# Tuning a minibinder against a bacterial amino acid-binding protein

The target is a bacterial amino acid-binding protein, possibly a single domain of it. Its site for the binder spans strands and loops, mixing hydrophobic and polar side chains.

Target sequence: MKDICLVQNNRPSLLVDIGLTLGKVGVNIEGLSHSSVDELAIVHFLVEDVQVAVDALAEIGIESAVVSDVFVFDKDAENVTGKSGSFGQICNTLVEHNLTIKFGYPAENNRFVFGIDDIEKATELLSSVS

The starting 83-residue minibinder: SKAAIIAQNKARLRAAAKKWGDSAKDALKEVDDFLDGPDSAKYDYDPAHAFRDVEGGKTTYTFVVLYWDKKTLTAKAFKVTFS

The binder's first strand forms backbone hydrogen bonds with target Gly61, Glu63 and Ser64, and lays side chains over target Cys5 through Asn9 and Val66. All structures and binding effects here are computed, not measured. Each design modifies, and is compared with, the best so far, called the reference.

## 1. R12K+F51Y+R52I

This design ranks worse than the start. Originally, binder Arg12 hydrogen-bonds to the backbone of target Ser64, Phe51 covers target Val7, Gln8 and Asn9, and Arg52 forms a salt bridge with target Glu63. The new complex cannot be modelled reliably, so which change matters is unclear.

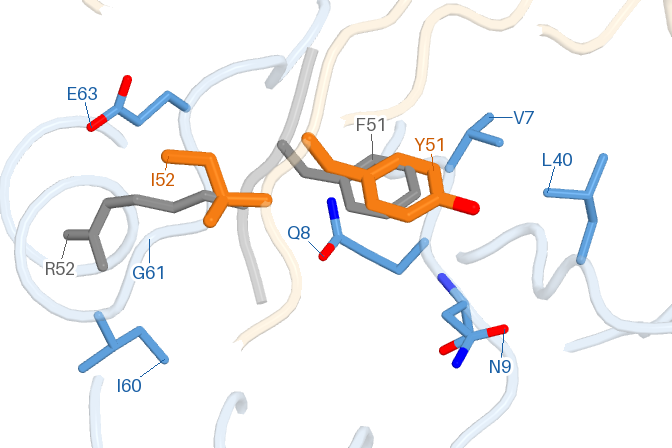
F51Y+R52I near target Val7, Gln8, Asn9 and Glu63, with old side chains gray, new ones orange and target residues blue. Only one of the repeated predictions is pictured each time, with dashes for its possible hydrogen bonds; only those that persist from model to model count as bonds in the text.

## 2. W20H+H49F

The pair gives a predicted gain and becomes the reference. Binder His20 hydrogen-bonds to target Glu63, which tryptophan only rested against. Binder Phe49 keeps histidine's contacts with target Cys5, Leu6, Val7 and Val66, and plausibly suits that hydrophobic patch better. Either substitution could drive the gain, which comes despite binder Arg52 losing its salt bridge.

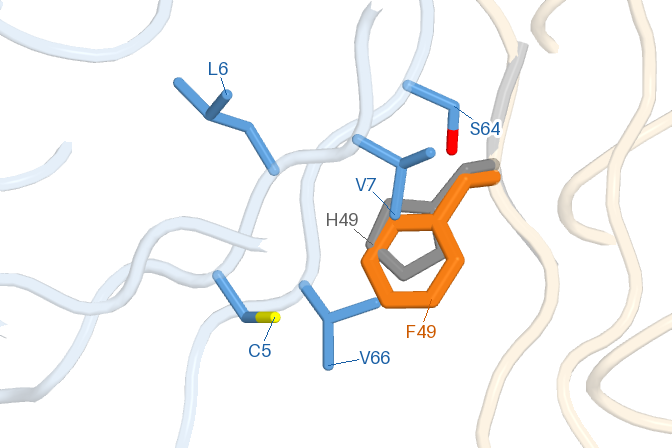
H49F beside target Cys5, Leu6, Val7 and Val66.

## 3. R12S+F49I+D53S

These substitutions are expected to hurt badly. They remove the binder's ring from the hydrophobic patch and shorten its Asp53, which hydrogen-bonds to target Asn9. Smaller side chains may fall short of these partners, but no dependable structure confirms it.

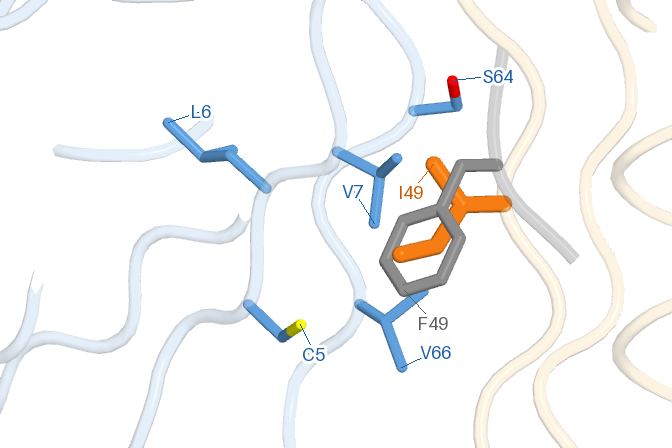
F49I beside target Cys5, Leu6, Val7 and Val66.

## 4. K19R+A48G+R52Y

The result is a predicted loss. Binder Arg19 preserves lysine's salt bridge to target Glu63, but Tyr52 drops arginine's hydrogen bonds to target Gln8 and Glu59. Binder Gly48 gains a backbone hydrogen bond to target Ser64, though glycine's flexibility may loosen the strand.

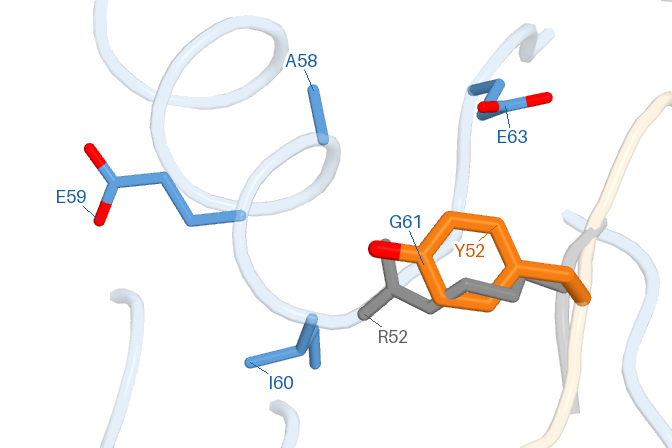
R52Y near target Glu59, Gly61 and Glu63.

## 5. K19R+R52N

This combination ranks better, and both substitutions carry forward. Binder Asn52 keeps the backbone bonds to target Gln8 and Gly61, and trades a hydrogen bond with target Glu59 for one with Glu63. Binder Arg19 makes no lasting contact here. The short amide is therefore the likelier contributor, although it is not tested alone.

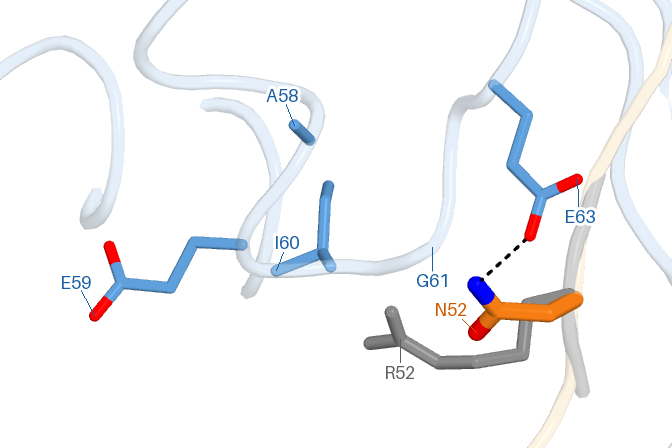
R52N near target Glu59, Gly61 and Glu63.

## 6. F49H+N52K+Y61H

A large predicted loss follows. Binder His49 touches the same patch as phenylalanine, but with a more polar ring. Binder Lys52 loses the hydrogen bonds to target Gln8 and Glu63, and His61 gives up tyrosine's faint contact with that glutamate. A positive charge near an acid evidently does not guarantee a salt bridge.

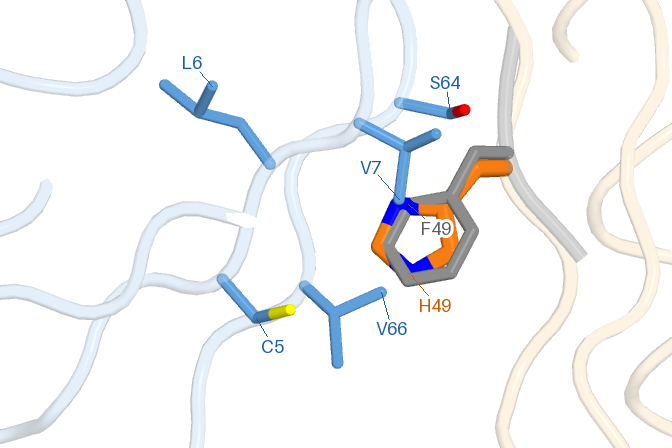
F49H beside target Cys5, Leu6, Val7 and Val66.

## 7. H20W+A50G

The design ranks far worse, with no trustworthy placement on the target. In the reference, binder His20 hydrogen-bonds to target Glu63, while Ala50 pairs backbone to backbone with target Glu63 and Ser64. Glycine can form those backbone bonds too, but its flexibility may make the pairing costlier.

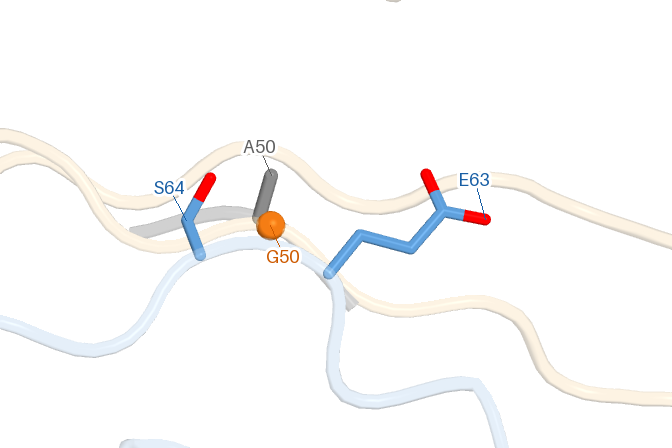
A50G next to target Glu63 and Ser64.

## 8. H20F+F49Y+K76N

Together these are expected to hurt greatly. Binder Phe20 cannot supply histidine's hydrogen bond to target Glu63, and Asn76 loses a marginal contact with target Val37. Binder Tyr49 still covers the hydrophobic patch, where its hydroxyl may be unwelcome.

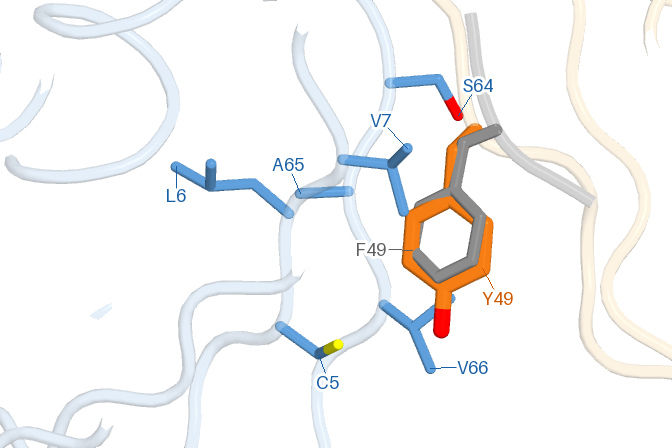
F49Y beside target Cys5, Leu6, Val7 and Val66.

## 9. A50F+F51I

The predicted loss is large. In the reference, binder Phe51 spreads over target Val7, Gln8, Asn9 and Leu40. Isoleucine may cover less of them, while a ring at binder position 50 could crowd the paired backbones. The new model is too uncertain to show either effect.

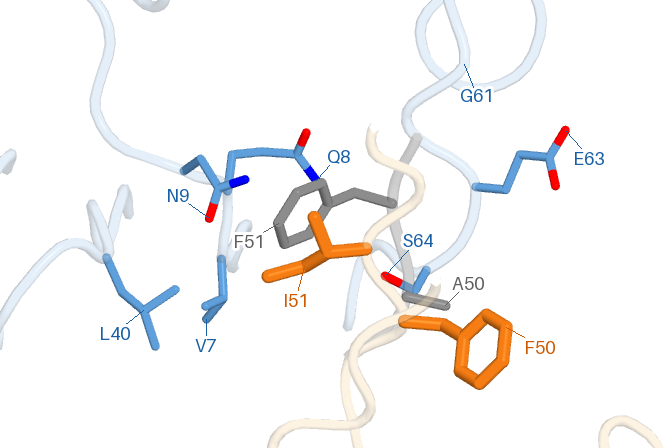
A50F+F51I near target Val7, Asn9, Leu40, Glu63 and Ser64.

## 10. P47V+A48I

This pair ranks far below the reference and yields no reliable complex. Beforehand, binder Pro47 sits against target Val66, and Ala48 grazes target Ser64 and Val66. Losing proline's rigidity or adding bulk beside it might distort the start of the strand.

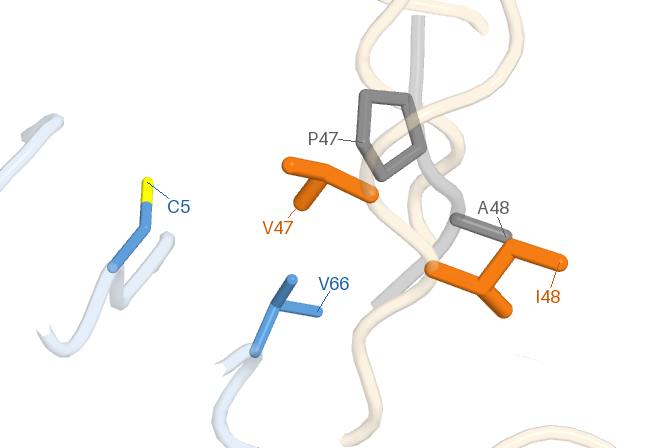
P47V+A48I near target Cys5 and Val66.

## 11. H20N+N52V

Here the prediction is a steep loss. Binder His20 and Asn52 both hydrogen-bond to target Glu63 in the reference. Valine's side chain cannot do so, and asparagine at position 20 may be too short, though the new arrangement is unresolved.

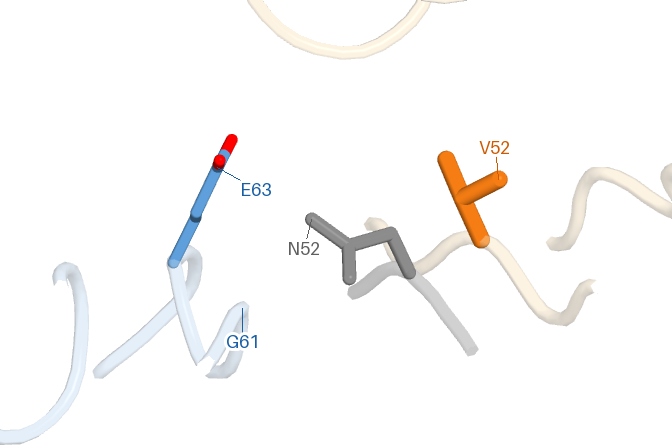
N52V next to target Gly61 and Glu63.

## 12. R12L+F49M+A50Y

These changes rank far worse, leaving the binder's position uncertain. Binder Arg12 and Phe49 both lean on target Val66 in the reference. Flexible methionine may replace a flat ring poorly, and tyrosine may not fit where binder Ala50 meets the target backbone.

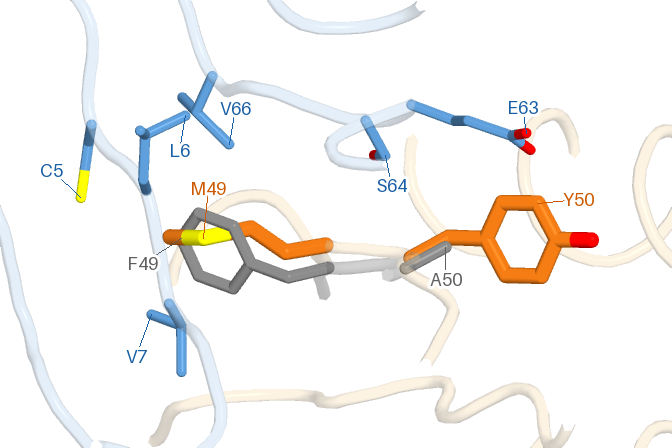
F49M+A50Y near target Cys5, Val7, Glu63 and Val66.

## 13. P47W+F51L+N52R

The trio is expected to hurt severely. It alters binder residues touching target Val66, Val7 and Glu63, respectively, and no credible complex emerges. Arginine at position 52 permits an interface in earlier references, so its return alone probably does not explain this.

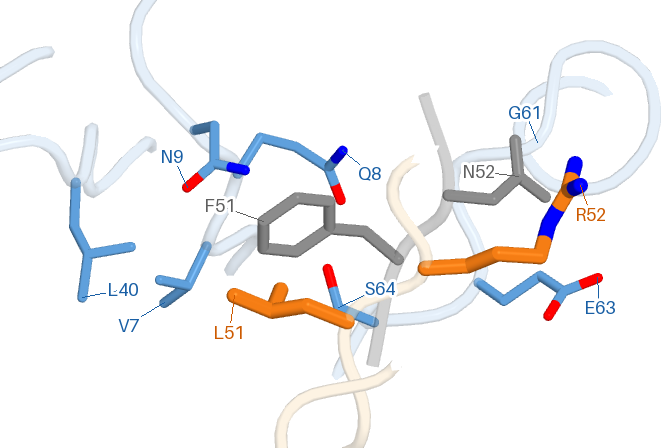
F51L+N52R near target Val7, Gln8, Leu40 and Glu63.

## 14. A50S+F51Y

A large loss is predicted. Each substitution adds just a hydroxyl to the binder, one by target Glu63 and one by target Val7 and Leu40. Burying hydroxyls without hydrogen-bond partners is costly, a possible explanation that the unreliable model cannot confirm.

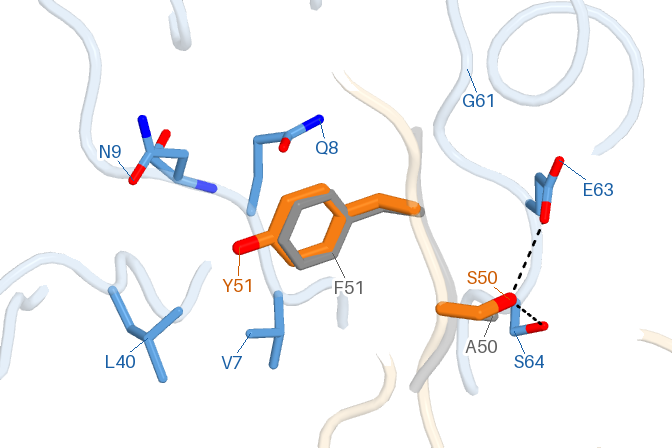
A50S+F51Y near target Val7, Leu40, Glu63 and Ser64.

## 15. S23K+A41S+A75K

This design ranks better and becomes the reference. Binder Lys75 lies against target Val37, which alanine only brushed, probably because lysine's long hydrocarbon stem reaches farther. Binder positions 23 and 41 have no persistent target contact before or after, but could contribute through the fold.

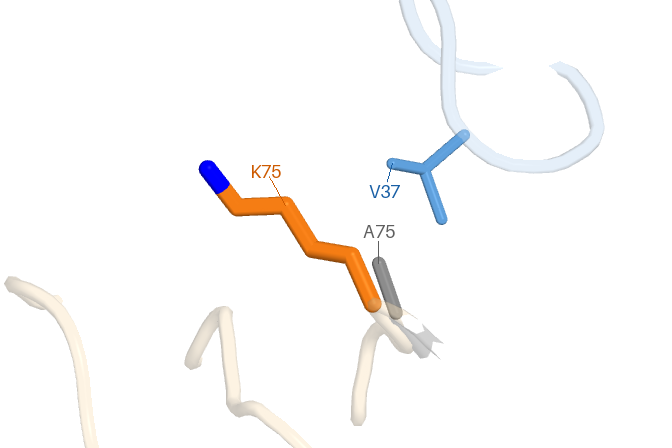
A75K next to target Val37.

## 16. R19K+Y61H

The ranking is essentially unchanged, so the reference stays. Binder Lys19 rests against target Glu63, as Arg19 does in the current reference, and binder His61 adds a hydrogen bond to that glutamate. Another partner may offer little to an acid that is already well supplied.

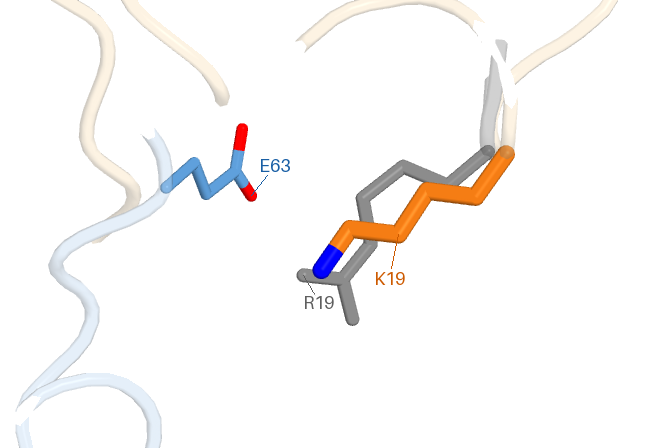
R19K next to target Glu63.

## 17. L35Y+K76R

The pair brings a large predicted loss. Neither new side chain holds a target contact, and binder Lys76 only skimmed target Val37, so local contacts explain little. Elsewhere, binder His20 loses its bond to target Glu63 and Phe51 leaves target Leu40, suggesting an indirect shift.

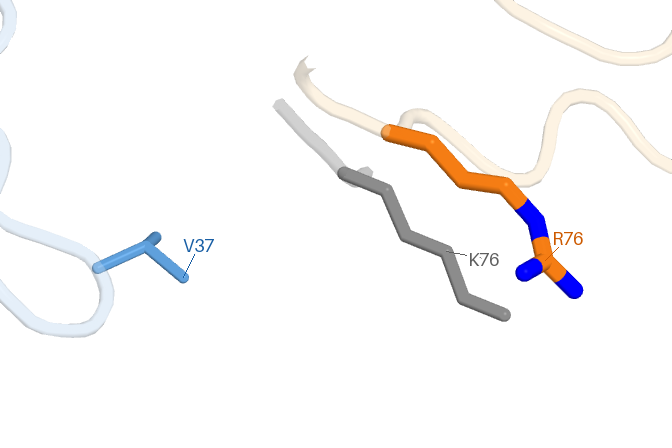
K76R near target Val37.

## What the target wants from a binder

Design 15 is the best overall. It carries K19R+W20H+S23K+A41S+H49F+R52N+A75K, ranks far better than the start, and has a confidently predicted interface.

Final sequence: SKAAIIAQNKARLRAAAKRHGDKAKDALKEVDDFLDGPDSSKYDYDPAFAFNDVEGGKTTYTFVVLYWDKKTLTKKAFKVTFS

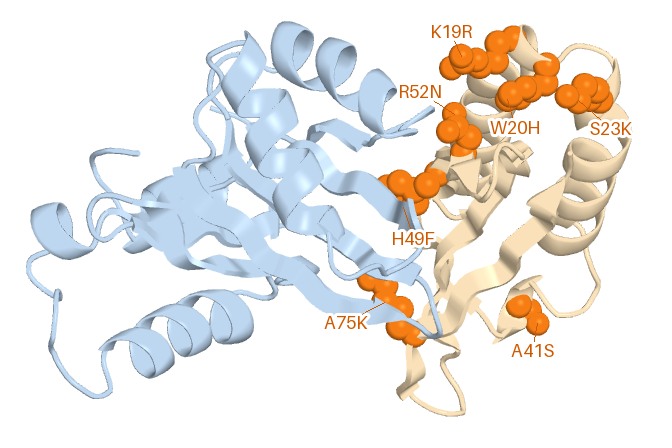
The final complex, with the target pale blue, the binder pale orange and side chains that differ from the start as orange spheres.

The predictions favor a binder strand, positions 47 to 53, paired with the backbone of target Gly61, Glu63 and Ser64. On it, they favor Phe49 over target Cys5, Leu6, Val7 and Val66, Phe51 over target Val7 through Asn9 and Leu40, and a small Ala50 between them. Binder Pro47 and Asp53 flank this core, meeting target Val66 and Asn9, respectively.

Around target Glu63, the preferred partners are hydrogen-bond donors, binder His20 and Asn52, while position 19 appears to accept lysine or arginine. At the edge, binder Lys75 reaches target Val37 and binder Lys79 forms a salt bridge with target Glu39.

The predictions disfavor polar or nonaromatic replacements for either phenylalanine, glycine, serine or large rings at binder position 50, and changes that remove the hydrogen bonds to target Glu63. Because substitutions always come in groups here, these preferences for individual positions remain inferences.